# Mutating a minibinder against a PPOX class enzyme

The target is a PPOX class probable F420-dependent enzyme.

Target sequence: MAAIPEAFHDLFEKRTFAHVATLMGDDTPQVTPVWVDYDSDRDRLLLNTVRGRLKERNLQRNPKVGVSMTDPEDPYRFLSVRGEVDAMVEDGAVDHIDELARRYMDVDEYPNKENEEGARVIVEIRPDHVATS

Starting binder sequence: SEELKRTIEELRRLYRRAKAEATEEDKDQLDAADKAIMMLESKKKGRGPKEFPDSSLAAIARSILEDLIAKQ

In silico complex, binder last:
Amino acid sequence: MAAIPEAFHDLFEKRTFAHVATLMGDDTPQVTPVWVDYDSDRDRLLLNTVRGRLKERNLQRNPKVGVSMTDPEDPYRFLSVRGEVDAMVEDGAVDHIDELARRYMDVDEYPNKENEEGARVIVEIRPDHVATS
Amino acid sequence: SEELKRTIEELRRLYRRAKAEATEEDKDQLDAADKAIMMLESKKKGRGPKEFPDSSLAAIARSILEDLIAKQ
């Protein structure tokens, strides 16, 4: 069963800091903290990154991905997902990072986007395996 | 507070130092540190995440930046 349980959807309504694991060319994992979102209608985890970043290049080469997060209000609640990236979408990606900036920082727009050296992209992750506390 | 202001200034100094020597492979970690610092900067203005203590955000940023600097 791959759907993210409704009991854990609240993690995507607050400032949960997640860790995303991607595979380097030699299959070594790269793990970084990220902001995270969830599209409940489509059961997709969403990340927002920039074309050309290491995680984006890793996922282009190999869509296998892991995402782990704990509840910032209760360190014993966690959600862990293994899955695959099944889309990378530029349309709406600038609006999406602005939505994340509103949630995480209570500002209208993500700052300094003009300094980025690639297009913003939404990374859509299909959950294949879900673990919770 | 003056303590939060000093913490942010120190973290921004570490960030600039880490960024100056950063490779393309460092940009994801650098971005994560930047996000944590921006969240602290938002808290200084009375905004930002209520559920994250200032010390936790600072620890995230400092840990990332010190690791990057040590690698350089």
């Amino acid at each position: 069963m791959a759907a993210i349980p409704e009991a854990f959807h609240d993690l995507f309504e607050k400032r949960t800091f997640a860790h995303v694991a991607t595979l380097m060319g030699d299959d070594t994992p790269q793990v970084t903290p990220v902001w995270v979102d969830y599209d409940s209608d489509r059961d997709r985890l969403l990340l927002n990154t920039v074309r050309g970043r290491l995680k984006e290049r890793n996922l282009q080469r190999n869509p296998k991905v892991g995402v782990s997060m704990t509840d910032p209000e209760d360190p014993y609640r966690f959600l862990s997902v293994r899955g695959e990236v099944d889309a990378m979408v530029e349309d709406g990606a600038v609006d999406h990072i602005d939505e994340l900036a509103r949630r995480y920082m209570d500002v209208d727009e993500y700052p300094n986007k003009e300094n980025e050296e690639g297009a913003r992209v939404i990374v859509e992750i299909r959950p294949d395996h879900v673990a919770t506390s | 507070s003056e303590e939060l202001k000093r913490t942010i200034e120190e973290l921004r100094r570490l960030y600039r130092r880490a960024k100056a020597e950063a490779t393309e492979e460092d940009k994801d970690q650098l971005d994560a540190a930047d996000k944590a610092i921006m969240m602290l900067e938002s808290k200084k203005k009375g905004r930002g995440p209520k559920e994250f203590p200032d010390s936790s955000l600072a620890a995230i940023a400092r840990s990332i930046l010190e690791d990057l600097i040590a690698k350089q």

All structures and binding changes here are computed predictions, not measurements.

1. How would you describe the impact of E25D+R47H+F52V on binding? Result: Positive, the prediction says. The shorter D25 stays against target L54 and adds a salt bridge to target R57, a plausible source of the gain, though no mutation is tested alone. In the binder's loop, H47 still touches target D106, while G48 takes over hydrogen bonding to it. V52 gives up the phenylalanine's packing against target F17. This mutant becomes the parent sequence, the best so far and the base for further mutations.

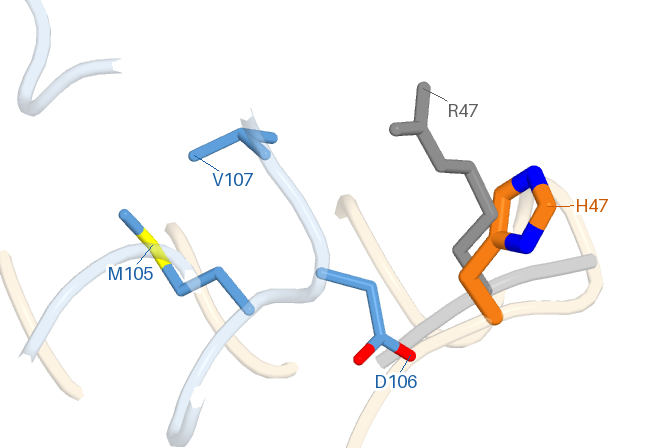
R47H beside target M105, D106 and V107, with the old side chain gray, the new one orange and target residues blue. The close-ups each come from a single predicted structure, whose polar contacts are dashed; the text goes by what most predictions agree on, which may be fewer bonds.

2. If we swap in K35F+H47K+I60L, does the binder hold the target any differently? Result: Yes, its predicted hold is far weaker. No reliable complex emerges. In the parent sequence, K35 on helix 2 lies against target W35 and hydrogen bonds to target Y110. Phenylalanine cannot make that bond, though any of the three mutations could be responsible.

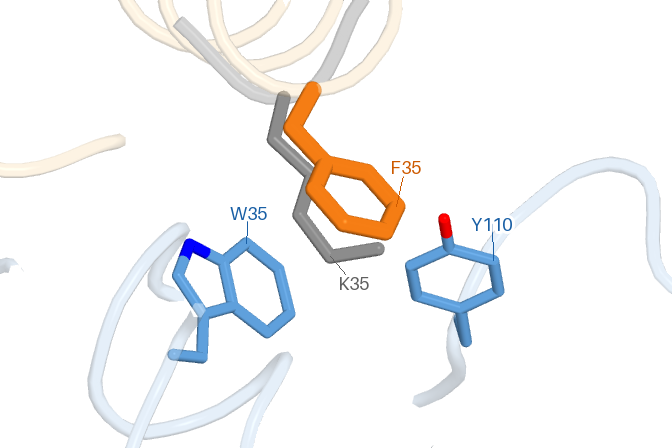
K35F with target W35 and Y110.

3. Does K35F+K44A+Q72R gain or lose affinity? Result: It loses much of its predicted affinity. The binder cannot be placed with confidence. Its K44 and Q72 have no stable target contacts to lose, so suspicion falls on K35F.

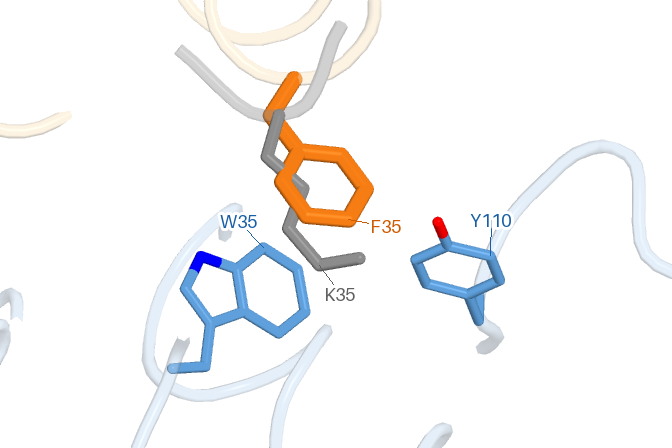
K35F next to target W35 and Y110.

4. Where does D25K+K27N+M39F land relative to the parent sequence? Result: Far below it in predicted binding. With no dependable structure, we reason from the old contacts. D25K puts a positive charge near target R57, K27N removes the partner of target E117, and M39F may crowd the space among target F17, W35 and Y104.

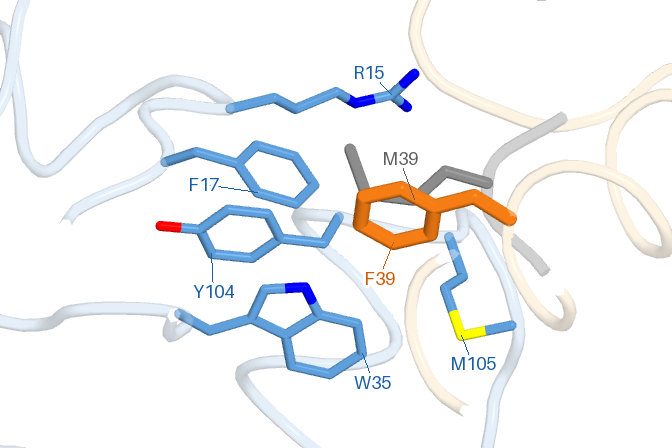
M39F among target R15, F17, W35, Y104 and M105.

5. How would D25E+E51A+I60V change engagement with the target? Result: It weakens modelled engagement. E25 only grazes target L54 and R57, A51 loses the salt bridge and backbone hydrogen bond to target R15, and V60 scarcely reaches target F17. Each loss may contribute.

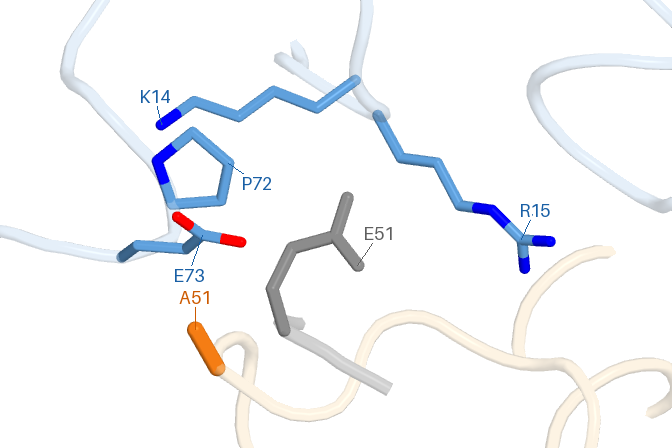
E51A with target K14, R15, P72 and E73.

6. What impact does I60L alone have on binding? Result: A positive one, as computed. Both side chains reach from helix 3 to target F17, and binder D28 now hydrogen bonds to target Q30. Leucine branches farther from the backbone and may suit both the helix and the aromatic surface better. I60L joins the parent sequence.

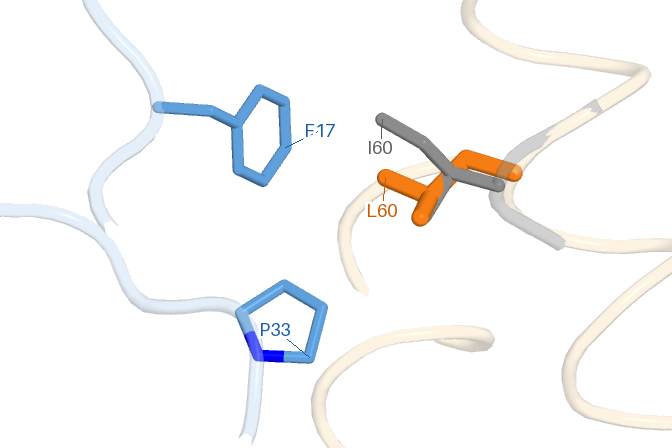
I60L beside target F17 and P33.

7. Does K27S+D28L+M39V alter the binder's hold? Result: Yes, the predicted hold drops sharply. The binding arrangement is uncertain. The mutations remove the charges that pair with target E117 and K55, and valine probably falls short of the target aromatics that M39 reaches.

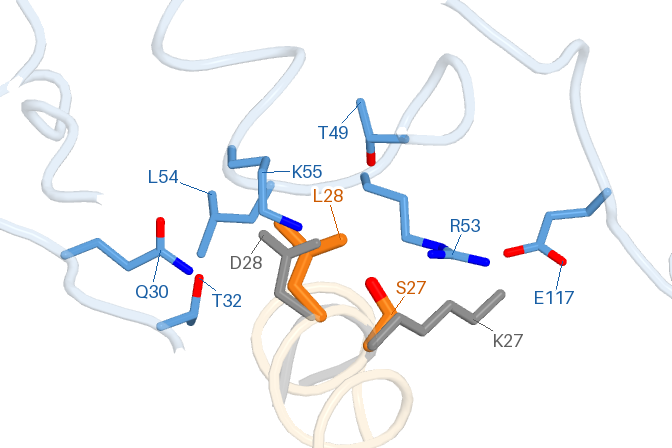
D28L and K27S overlaid on the parent sequence's pose, near target Q30, T32, K55 and E117.

8. Does H47R gain or lose affinity? Result: Neither; predicted affinity is about the same. Either residue rests against target D106, and arginine's charge brings no salt bridge. The hydrogen bond from binder D28 to target Q30 disappears, suggesting it matters little. H47 stays.

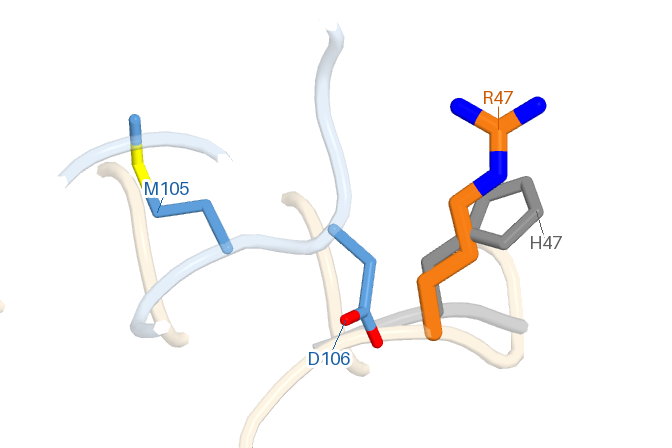
H47R beside target M105 and D106.

9. Where does Q29Y+A32W+K35M stand against the parent sequence? Result: Far below it, by prediction. Y29 meets target T32 and W32 adds contact with target F17, but M35 loses target Y110. Binder M39 also parts from target W35 and Y104, and binder S42 from target M105. The added bulk may keep helix 2 from seating closely.

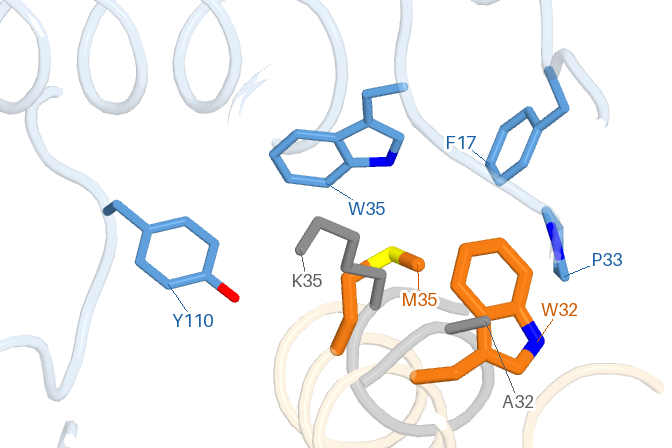
K35M and A32W with target F17, P33, W35 and Y110.

10. How would K27R+M39F+G48Y change engagement? Result: It greatly weakens predicted engagement. No trustworthy complex is available to inspect. K27R preserves charge, so likelier causes are a rigid ring at binder position 39 or the loss of flexible G48, whose backbone hydrogen bonds to target D106.

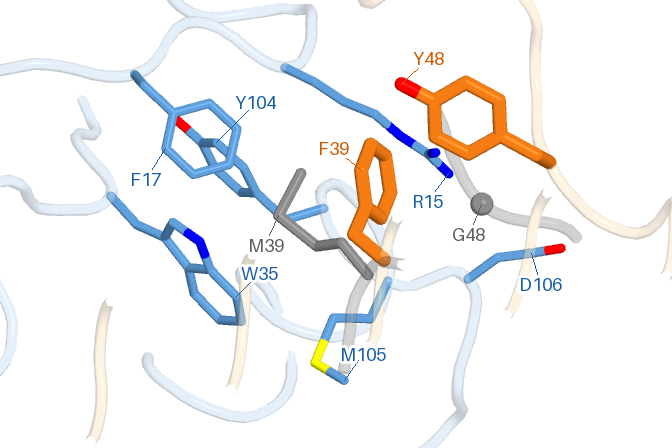
M39F and G48Y near target F17, W35, Y104 and D106.

11. How would you describe the effect of D25N+Q29N+K71R on binding? Result: Negligible, as modelled. N25 keeps target L54 and trades the salt bridge with target R57 for a hydrogen bond, so a short polar group may suffice. Binder position 29 still only brushes the target, and 71 has no lasting contact. The parent sequence stays.

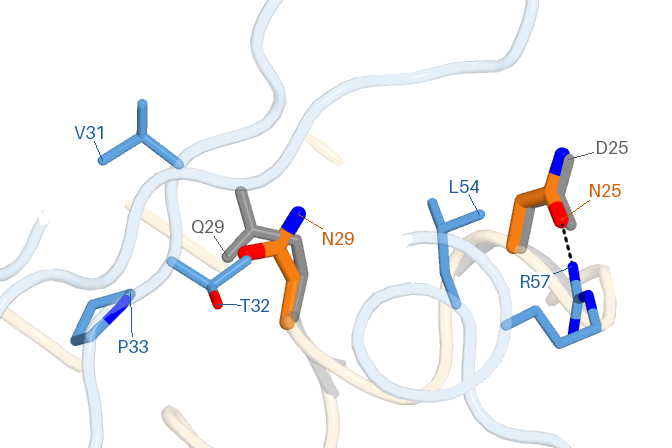
D25N and Q29N with target V31, T32, P33, L54 and R57.

12. If we swap in D25I+D28Q+E51V, is the hold any different? Result: Yes, it is expected to be far weaker. The prediction settles on no clear placement. These mutations strip away the acidic partners of target R57, K55 and R15, probably too much charge pairing to lose at once.

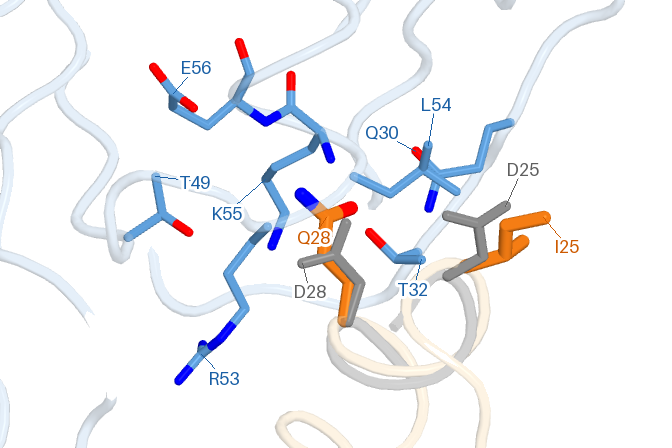
D28Q and D25I overlaid on the parent sequence's pose, near target Q30, T32, L54 and K55.

13. Does E21G+H47K+P49A gain or lose affinity? Result: It gains predicted affinity. K47 and A49 keep the existing contacts with target D106 and R15, while position 21 on helix 1 makes no steady contact before or after. The contacts do not explain the gain. All three mutations enter the parent sequence.

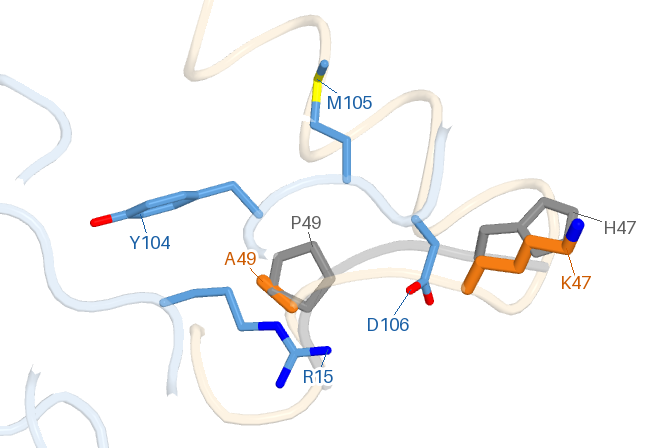
P49A and H47K with target R15, Y104, M105 and D106.

14. Where does Q29M+A49M+L60R land relative to the parent sequence? Result: Below it in computed binding. M29 settles against target T32 and P33, but M49 only skims target R15, and binder G48 loses its bond to target D106. R60 still meets target F17, where its charge is probably less welcome than leucine's hydrocarbon.

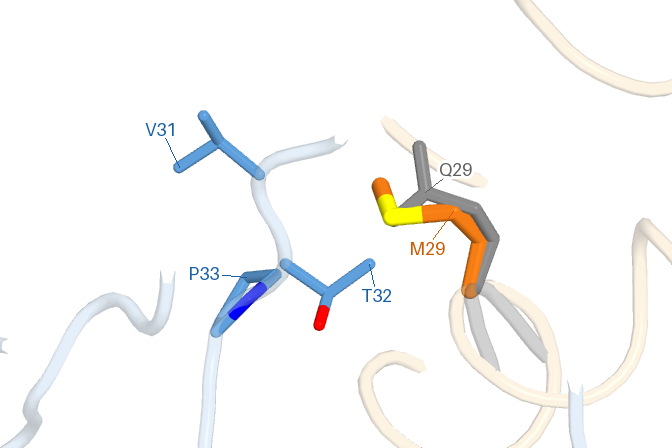
Q29M beside target V31, T32 and P33.

15. What would D25A+D28E+D31G do to engagement? Result: It weakens it severely, by prediction. No convincing bound structure emerges. A25 and G31 cannot form salt bridges to target R57 and R53, and glycine may loosen helix 2. E28 keeps its charge but could be too long to fit beside target K55.

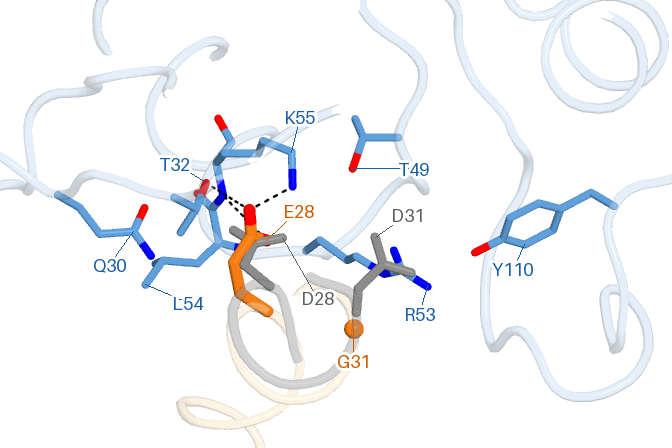
D28E and D31G near target Q30, R53, K55 and Y110.

16. What is the impact of K35F by itself? Result: Strongly negative for predicted binding. This mutation alone leaves the binder without a reliable placement, enough to account for mutants 2 and 3. The site apparently suits lysine's slender chain along target W35 and its polar tip at target Y110, despite the like charge of target R120 nearby.

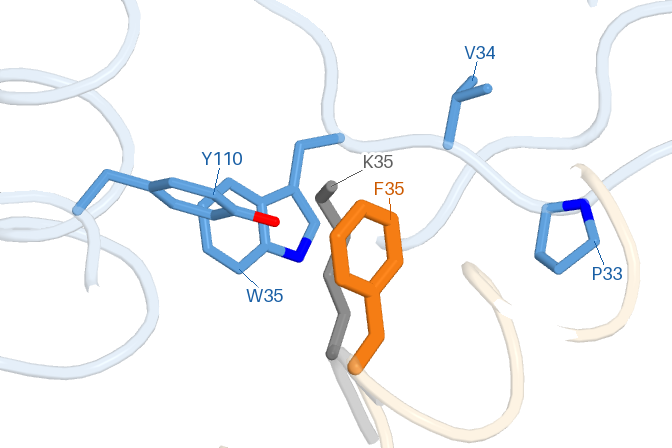
K35F with target P33, V34, W35 and Y110.

17. Does the binder hold on differently with D25E+S42E+L60S? Result: Yes, its modelled hold is much poorer. E25 loses the salt bridge to target R57, and E42 touches target M105 without serine's hydrogen bond to its backbone. Small, polar S60 loses contact with target F17 and P33. The bonds from binder K35 to target Y110 and binder G48 to target D106 also vanish, so the cost is probably shared.

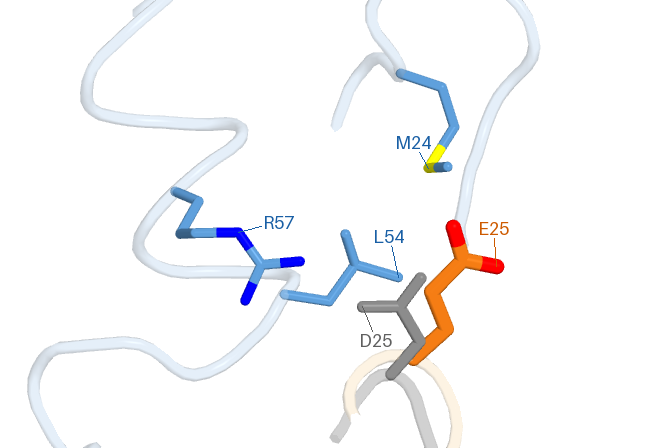
D25E beside target M24, L54 and R57.

18. Where does D25Q+A32L+K47Y stand against the parent sequence? Result: Far below it in predicted binding. The new contacts cannot be read with confidence. Q25 drops the charge facing target R57, Y47 brings a ring toward target D106, and L32 may be too large where alanine meets target P33.

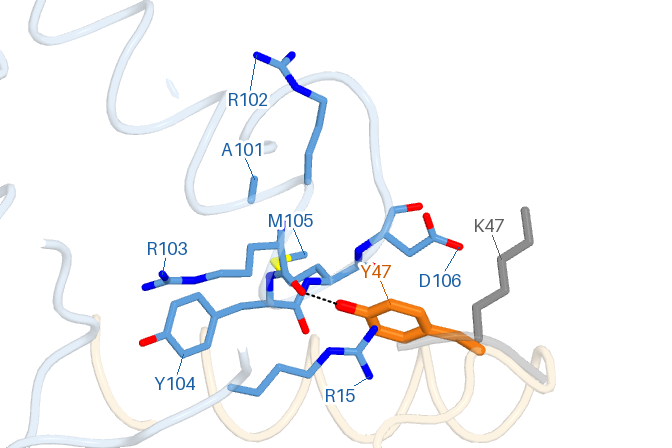
K47Y near target R15, Y104, M105 and D106.

The best design overall is mutant 13, which carries E21G+E25D+R47K+P49A+F52V+I60L relative to the start. It is predicted to bind far better than the starting binder, with a confidently modelled interface.

Final sequence: SEELKRTIEELRRLYRRAKAGATEDDKDQLDAADKAIMMLESKKKGKGAKEVPDSSLAALARSILEDLIAKQ

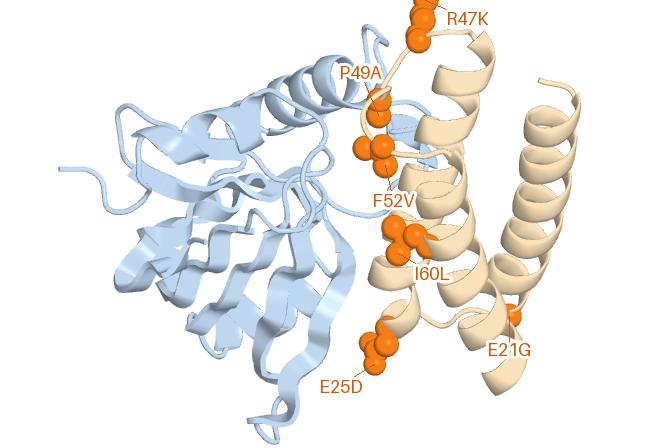
The final complex, with the target pale blue, the binder pale orange and side chains that differ from the start as orange spheres.

So what does this target want from a binder? The predictions favor short acidic side chains along helix 2, with D25, D28 and D31 pairing with target R57, K55 and R53. Asparagine appears tolerated at 25, while glutamate misses the salt bridge. Farther along, they favor a small A32 against target P33, K35 at target W35 and Y110, flexible M38 and M39 on the target's hydrophobic surface, and S42 bonding to the backbone of target M105.

In the binder's loop, the favored designs keep G48 at target D106 and acidic E51 at target R15, while position 47 accepts histidine, arginine or lysine. On helix 3, leucine is preferred at 60, against target F17.

The clearest thing to avoid is phenylalanine at binder position 35. The predictions also lean against bulk at 32, replacing M39, removing the paired acids, and small or charged residues at 60, though that evidence comes only from combined mutations.